Student: The target is the Ntr-type mannitol/fructose-specific IIA component of a Spirochaetota phosphotransferase system.

Target sequence: MNYRVNAVEAQVFFDNGSVVWELESETKYDAIHEVIYRSPIFRNLPGFDLDQFYQVVHHRESLQSTGFGHGVAVAHGRTPMVADSVVALGVSRQGIDYQAMDNRPVHLLFVVATHPDQQLNYLKVLSSLITLVRQESFRREIFACLCQEEIEEKLCHGMARILMKTGRRESFTL

Starting minibinder: QSEVERYLERAEEKLERAAEVPPGSDEWWDLVYEGLQDLIYALEDWSPEEDPEVVESLREIVRNLASDPKKASIVALL

The predicted pose of the binder on its target:
């Protein structure tokens, strides 16, 4: 029984400073920029170049929109500047003109940084985010929150529940 | 054909089917989720010491999807 203890368990979390509430930007690239530059979770990472990461995410977004529907987008970039996946969320009640696939505004903009060698971890993060944000009740709970800390708490708890359902049943020994 | 290869083929089939339905629809999300689960199972079935060829196989799936404009929505996720 083997488990990549620190890498797997550290891949999906929201910590204090991972939520930007509320986004002021009204368009896609301004909003991506705002999440990256206002999120303490990116700003406080040692050796993390915000401009370089923004350029990576901007380039990937320019190839295809990550606005997938239900008011959600998952902008992402691969960078060796992180060891684990780092996730930030920008919330916009009024909506972002994101060119989403369903032609509706984006209200929940996730920005994900993942190391290029950690594709499995990225897929697990993406799968968990999809499971969570597909739930209309979760999206409504986020918009009912009264401050950034409430949003962070609901996000952390929601992700923890999903990870417990999908990956926590098996015991692993190194 | 190995179990890992079987999961990769299943994942690609589901992701290709997702490209044939309206993006963002419930059916689209179901297919994407199921395709992601198959990719995860394929990658988890290998030990860390296995050939990195599995990662290159995943990149090739992304490249094949990216070569078809109808599949752009799926490529954006990966």
């Amino acid at each position: 029984m083997n488990y990549r203890v620190n890498a797997v368990e550290a891949q999906v979390f929201f910590d204090n400073g991972s939520v930007v509430w509320e986004l002021e930007s009204e368009t896609k690239y301004d909003a991506i920029h705002e999440v990256i530059y206002r999120s303490p979770i990116f700003r406080n990472l040692p050796g993390f170049d915000l401009d370089q990461f923004y350029q990576v995410v901007h380039h990937r977004e320019s190839l295809q929109s990550t606005g997938f529907g239900h008011g959600v987008a998952v902008a992402h970039g691969r960078t060796p500047m992180v060891a684990d996946s780092v996730v930030a969320l920008g919330v916009s009640r009024q909506g972002i003109d994101y060119q989403a696939m369903d032609n509706r505004p984006v209200h929940l903009l996730f920005v994900v940084a993942t190391h290029p060698d950690q594709q499995l971890n990225y897929l697990k993060v993406l799968s968990s985010l999809i499971t969570l944000v597909r739930q209309e009740s979760f999206r409504r709970e986020i918009f009912a929150c009264l401050c950034q800390e409430e949003i962070e708490e609901k996000l952390c708890h929601g992700m923890a529940r999903i990870l417990m359902k999908t990956g926590r049943r098996e015991s692993f020994t190194l | 054909q190995s179990e890992v290869e079987r999961y990769l083929e299943r994942a690609e089939e589901k992701l290709e089917r997702a490209a044939e339905v309206p993006p963002g629809s419930d059916e689209w999300w179901d297919l994407v989720y199921e395709g992601l689960q198959d990719l995860i199972y394929a990658l988890e079935d290998w030990s860390p010491e296995e050939d990195p060829e599995v990662v290159e196989s995943l990149r090739e799936i992304v490249r094949n999807l990216a070569s078809d404009p109808k599949k752009a929505s799926i490529v954006a996720l990966l």

Every structure and effect on binding here comes from computation, not experiment.

Is swapping the binder's serine 73 to histidine predicted to let it engage the target more strongly?

Tutor: Yes, more strongly, by prediction. In helix 4, Ser73 touches target Met101; the larger histidine keeps that contact and also reaches target Gln64, which may explain the gain. This variant becomes the parent sequence.

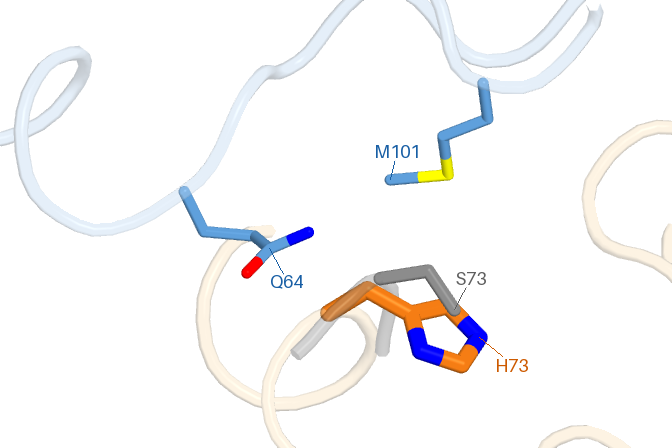
Serine 73 to histidine, with the old side chain gray, the new orange, and target Gln64 and Met101 blue. Only one of the repeated predictions is pictured each time, with dashes for its possible hydrogen bonds; the text follows the consensus of the predictions, so the two can differ.

Student: How would you categorise glycine 24 to tyrosine with glutamate 44 to methionine?

Tutor: Sharply affinity-reducing, as modelled. Tyr24, in a loop, trades glycine's backbone hydrogen bonds to target Phe68 and His70 for packing against Phe68 and Met101. Met44, in helix 2, still meets target Leu120 but loses the salt bridge to Lys124. Either swap could be responsible, and neither is kept.

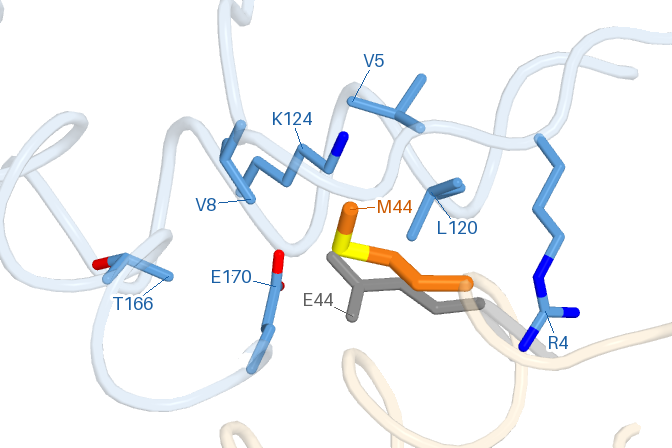
Glutamate 44 to methionine, near target Leu120 and Lys124.

Student: Would glycine 24 to glutamine alone be expected to raise or lower binding?

Tutor: It is predicted to lower it, so the parent sequence stays. Gln24 hydrogen-bonds to target Phe68's backbone and touches Gly69, His70 and Met101. That apparently fails to repay the loss of glycine's backbone bonds and binder His73's contact with target Gln64.

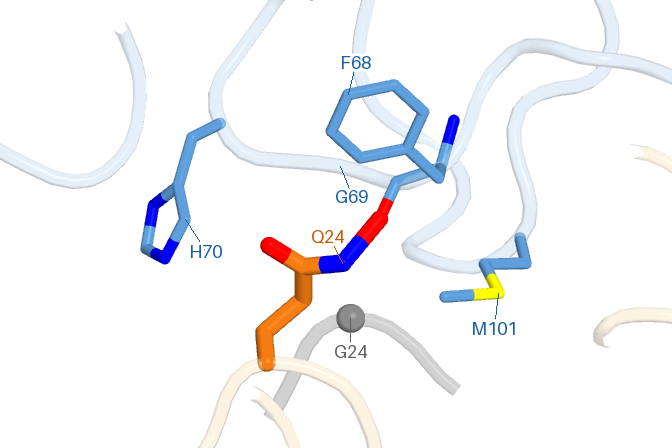
Glycine 24 to glutamine, with target Phe68, Gly69, His70 and Met101.

Student: Would you expect isoleucine 40 to tryptophan to loosen the binder's hold?

Tutor: Yes, the predicted hold loosens. Ile40, in helix 2, nestles against target Leu120, Leu123 and Lys124. Tryptophan instead meets Lys124, Ser127, Leu163 and Thr166, and the binder shifts, losing hydrogen bonds from its Gly24 and Gln37. The ring seems too bulky, and isoleucine stays.

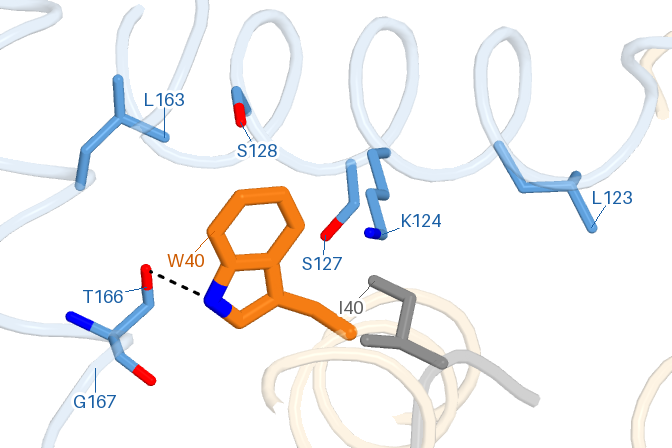
Isoleucine 40 to tryptophan, among target Lys124, Ser127, Leu163 and Thr166.

Student: Will glutamate 44 to lysine with histidine 73 to serine strengthen predicted engagement?

Tutor: No, modelled binding weakens, and both are dropped. Lys44 gives up the salt bridge to target Lys124, which it may repel, and only grazes Leu120. Ser73 loses target Gln64 and undoes an earlier gain, so lysine's share is uncertain.

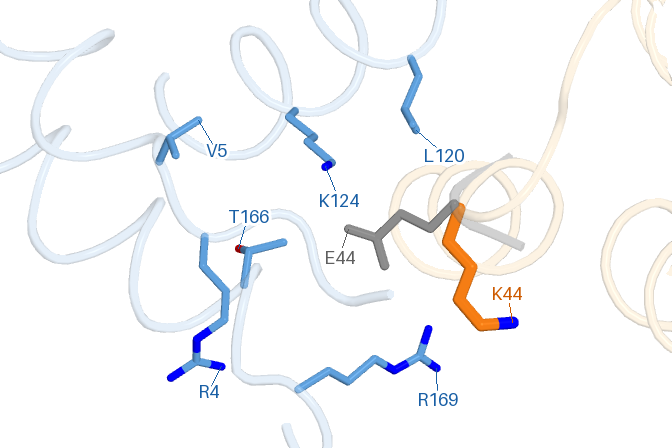
Glutamate 44 to lysine, near target Leu120 and Lys124.

Student: Which category fits glycine 24 to glutamine with glutamate 44 to lysine?

Tutor: Affinity-reducing, by prediction. Gln24 rests against target Gly69 and Asp102 without glycine's backbone bonds, and the bridge to target Lys124 disappears again. A new salt bridge between binder Asp26 and target Arg134 apparently cannot compensate. The parent sequence stands.

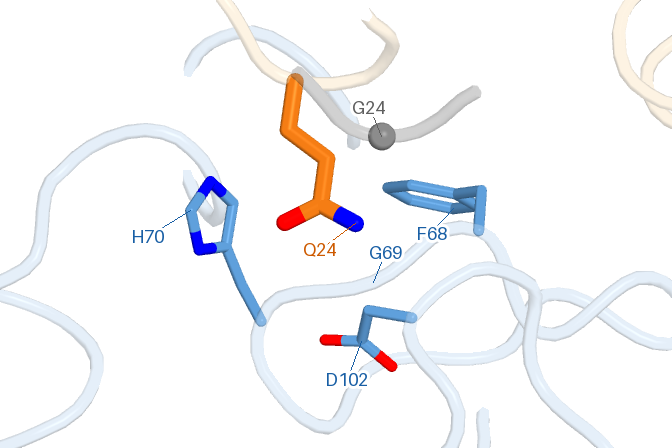
Glycine 24 to glutamine, beside target Gly69 and Asp102.

Student: Is alanine 76 to glutamine with leucine 78 to aspartate expected to raise or lower binding?

Tutor: Lower it greatly, the predictions say. Gln76, in helix 4, keeps its backbone bond to target His76 but loses alanine's packing against Gln64. Terminal Asp78 replaces backbone bonds to target Arg60 and Arg78 with a salt bridge to Arg78. The binder also shifts, and its Leu77 loses a backbone bond to target Tyr122. The new charge pair seems a poor trade, and neither swap survives.

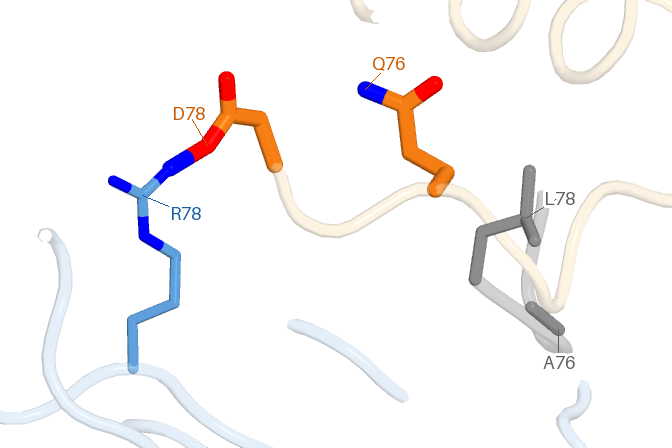
Alanine 76 to glutamine and leucine 78 to aspartate near target Arg78, with the old binder overlaid on the new pose.

Student: Would you expect tryptophan 29 to tyrosine to loosen the hold?

Tutor: No, it is predicted to tighten it. In helix 2, Trp29 contacts target Phe68, His70 and Ile130; tyrosine contacts Phe68, Ile130 and Arg134. Binder Trp28 now reaches Ile130 too, perhaps because the smaller ring leaves room. Tyr29 joins the parent sequence.

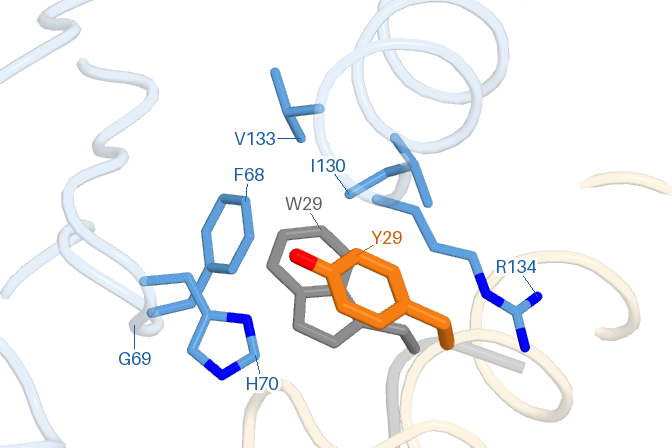
Tryptophan 29 to tyrosine, among target Phe68, His70, Ile130 and Arg134.

Student: Is leucine 36 to alanine with leucine 77 to lysine expected to make the binder engage more strongly?

Tutor: No, far less strongly by prediction, so both leucines stay. No reliable arrangement of the complex emerges, leaving the new contacts unknown. In the parent sequence, Leu36 in helix 2 lies against target Leu126 and Ser127, and Leu77 in helix 4 against target Phe68. Shrinking one and charging the other plausibly spoils hydrophobic packing, though their effects cannot be separated.

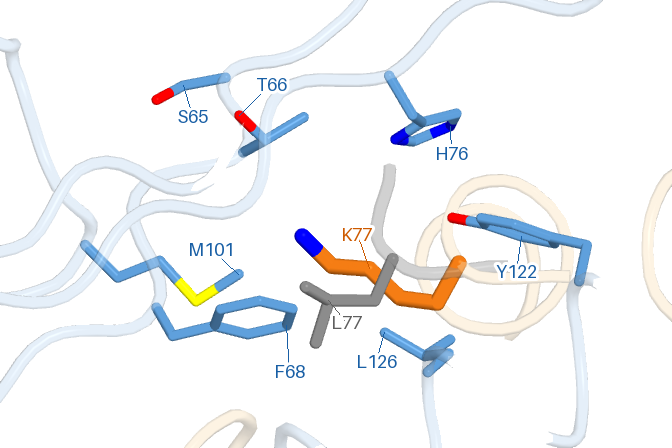
Leucine 77 to lysine, with target Phe68, Tyr122 and Leu126.

Student: With Tyr29 in place, how would you categorise glycine 24 to glutamine?

Tutor: Affinity-neutral, as modelled, and it is not adopted. Gly24 now only brushes target Phe68 and His70, while glutamine lies against Gly69, His70 and Asp102. With glycine's backbone bonds already absent, there is probably less to lose than before.

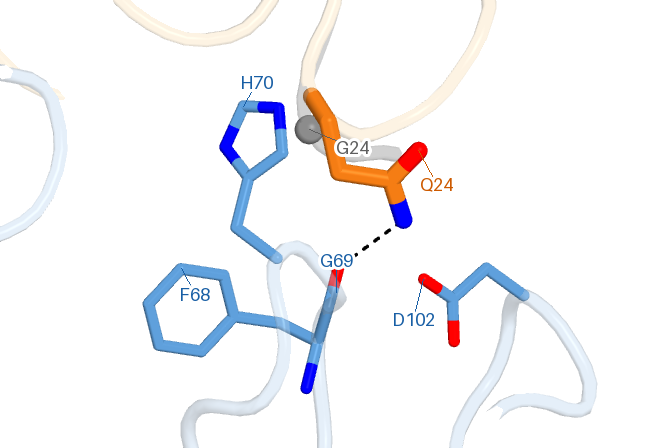
Glycine 24 to glutamine, near target Phe68, Gly69, His70 and Asp102.

Student: Would tyrosine 29 to methionine be expected to raise or lower binding?

Tutor: Lower it, as modelled. Methionine keeps target Phe68 and Arg134 and adds His70, but both it and binder Trp28 lose target Ile130. A flat ring may fill this site better than a flexible chain, and tyrosine stays.

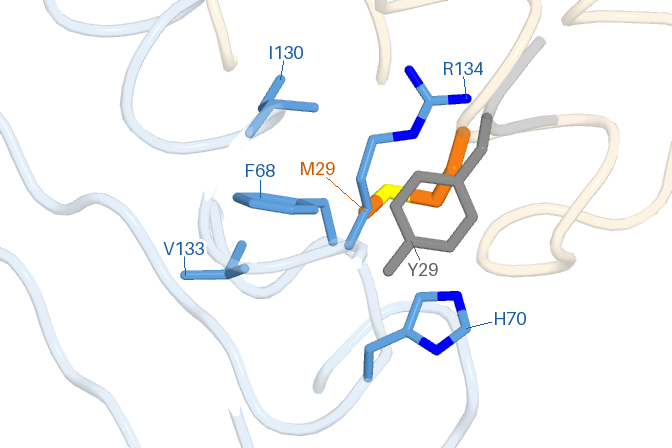
Tyrosine 29 to methionine, among target Phe68, His70, Ile130 and Arg134.

Student: Do you expect leucine 39 to arginine with glutamate 44 to glutamine to loosen the hold?

Tutor: Yes, the computed hold loosens greatly. Arg39, in helix 2, still touches target Leu123 but brings charge to a hydrophobic contact. Gln44 retains target Leu120 but cannot form the salt bridge to Lys124. Both could hurt, and neither is kept.

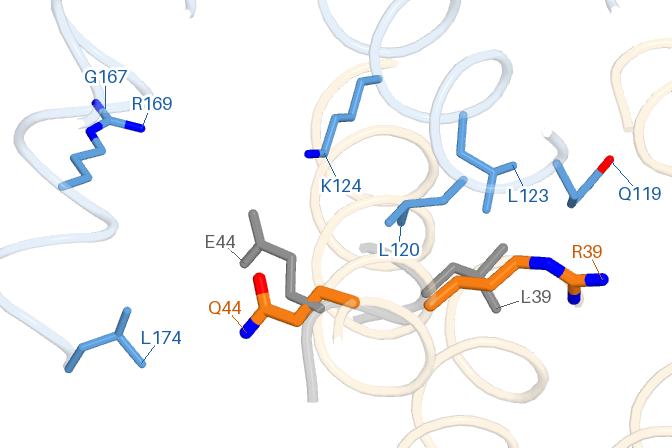
Leucine 39 to arginine and glutamate 44 to glutamine, near target Leu120, Leu123 and Lys124.

Student: Will glycine 24 to glutamine with tyrosine 33 to leucine strengthen modelled engagement?

Tutor: Yes, predicted binding strengthens, and both enter the parent sequence. In helix 2, Tyr33 only skims target Ser127 and Thr131, whereas leucine settles against Ser127 and Ile130. Gln24 hydrogen-bonds to target Phe68's backbone and touches Gly69 and His70. Since glutamine alone is neutral in this background, the gain probably comes from leucine or the pairing.

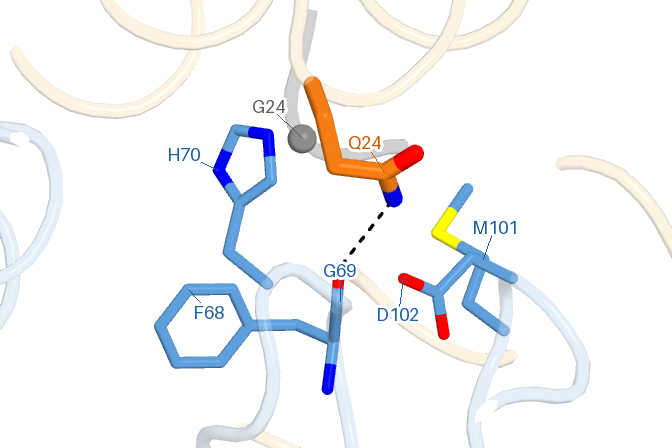
Glycine 24 to glutamine, beside target Phe68, Gly69 and His70.

Student: Where would you class valine 62 to lysine?

Tutor: As affinity-neutral, by prediction. Val62, in helix 3, has no lasting target contact. Lysine comes near the likewise positive target Arg78, and binder Leu77 loses target Val74, with no evident cost. Valine stays.

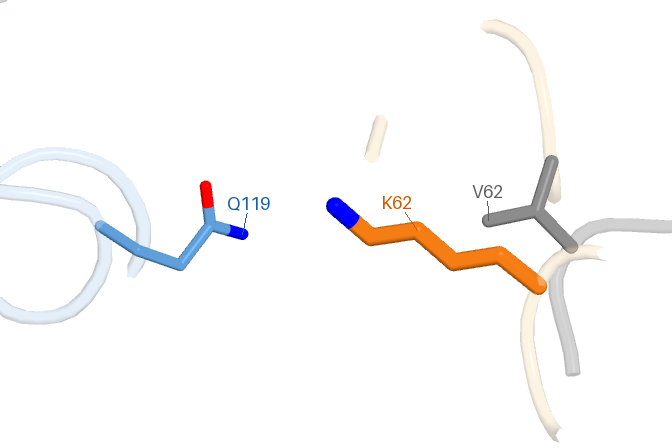
Valine 62 to lysine, with target Gln119.

Student: Would alanine 11 to phenylalanine with arginine 17 to glutamine be expected to raise or lower binding?

Tutor: The pair is predicted to raise it, and both are carried forward. The contacts do not explain why: neither helix 1 position steadily touches the target before or after, and binder Leu43 and Val75 even lose contacts.

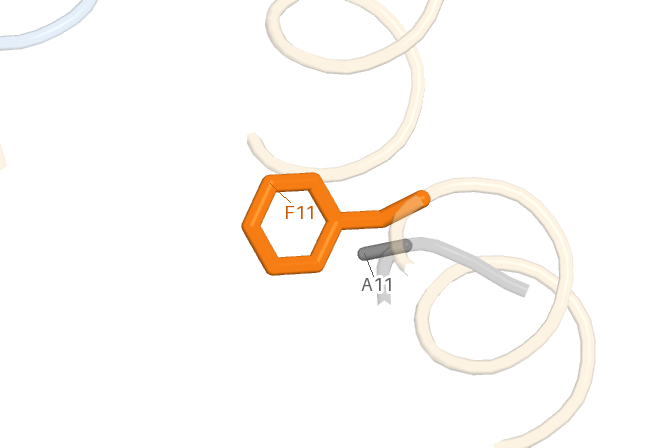
Alanine 11 to phenylalanine, with no target residue close enough to draw.

Student: Would you expect tyrosine 29 to histidine with aspartate 45 to serine to loosen the hold?

Tutor: Yes, the modelled hold loosens, so neither is kept. In this parent sequence, Tyr29 contacts target Phe68, His70, Ile130 and Arg134 and hydrogen-bonds to His70; histidine retains only Arg134. Binder position 45, in helix 2, makes no consistent contact either way. The smaller ring is the likelier cause, though it is not tried alone.

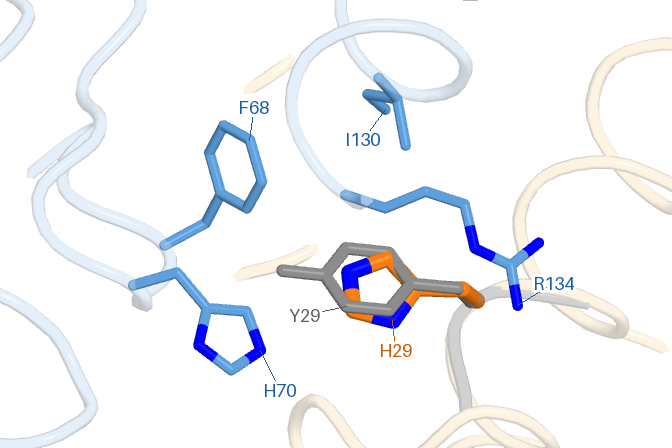
Tyrosine 29 to histidine, among target Phe68, His70, Ile130 and Arg134.

Student: Which design comes out best overall?

Tutor: The one carrying Phe11, Gln17, Gln24, Tyr29, Leu33 and His73. It is predicted to bind far better than the start, with a confidently modelled interface.

Its sequence: QSEVERYLERFEEKLEQAAEVPPQSDEWYDLVLEGLQDLIYALEDWSPEEDPEVVESLREIVRNLASDPKKAHIVALL

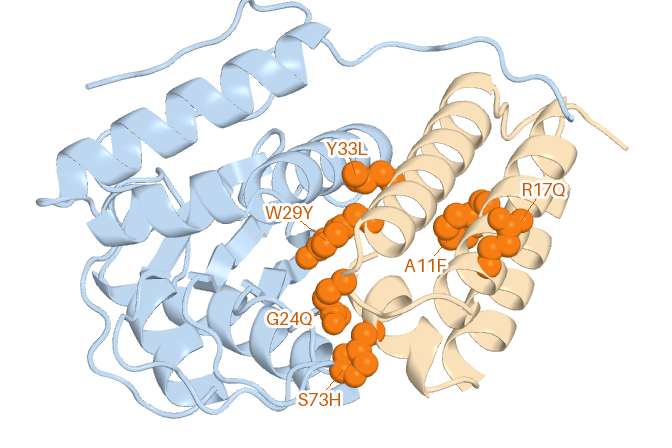
The whole final complex, with the target pale blue, the binder pale orange, and side chains that differ from the start as orange spheres.

Student: What does this target want from a binder?

Tutor: The predictions favor aliphatic side chains at binder positions 33, 36, 39 and 40, lining the target helix from Leu120 to Ile130. Acidic residues flank them: Glu44 pairs with target Lys124, and Asp26 and Asp30 with target Arg134. Around target Phe68, the predictions favor tyrosine at binder position 29, beside Trp28, while Gln24 suits only some backgrounds. Binder His73 reaches target Gln64 and Met101, and the binder's Ala76, Leu77 and Leu78 supply backbone hydrogen bonds.

The predictions disfavor tryptophan at binder position 40 and methionine at 29. On the less certain evidence of paired swaps, they also argue against replacing Glu44, shrinking Leu36, enlarging Ala76, placing tyrosine at 24 or histidine at 29, and charging positions 39, 77 or 78.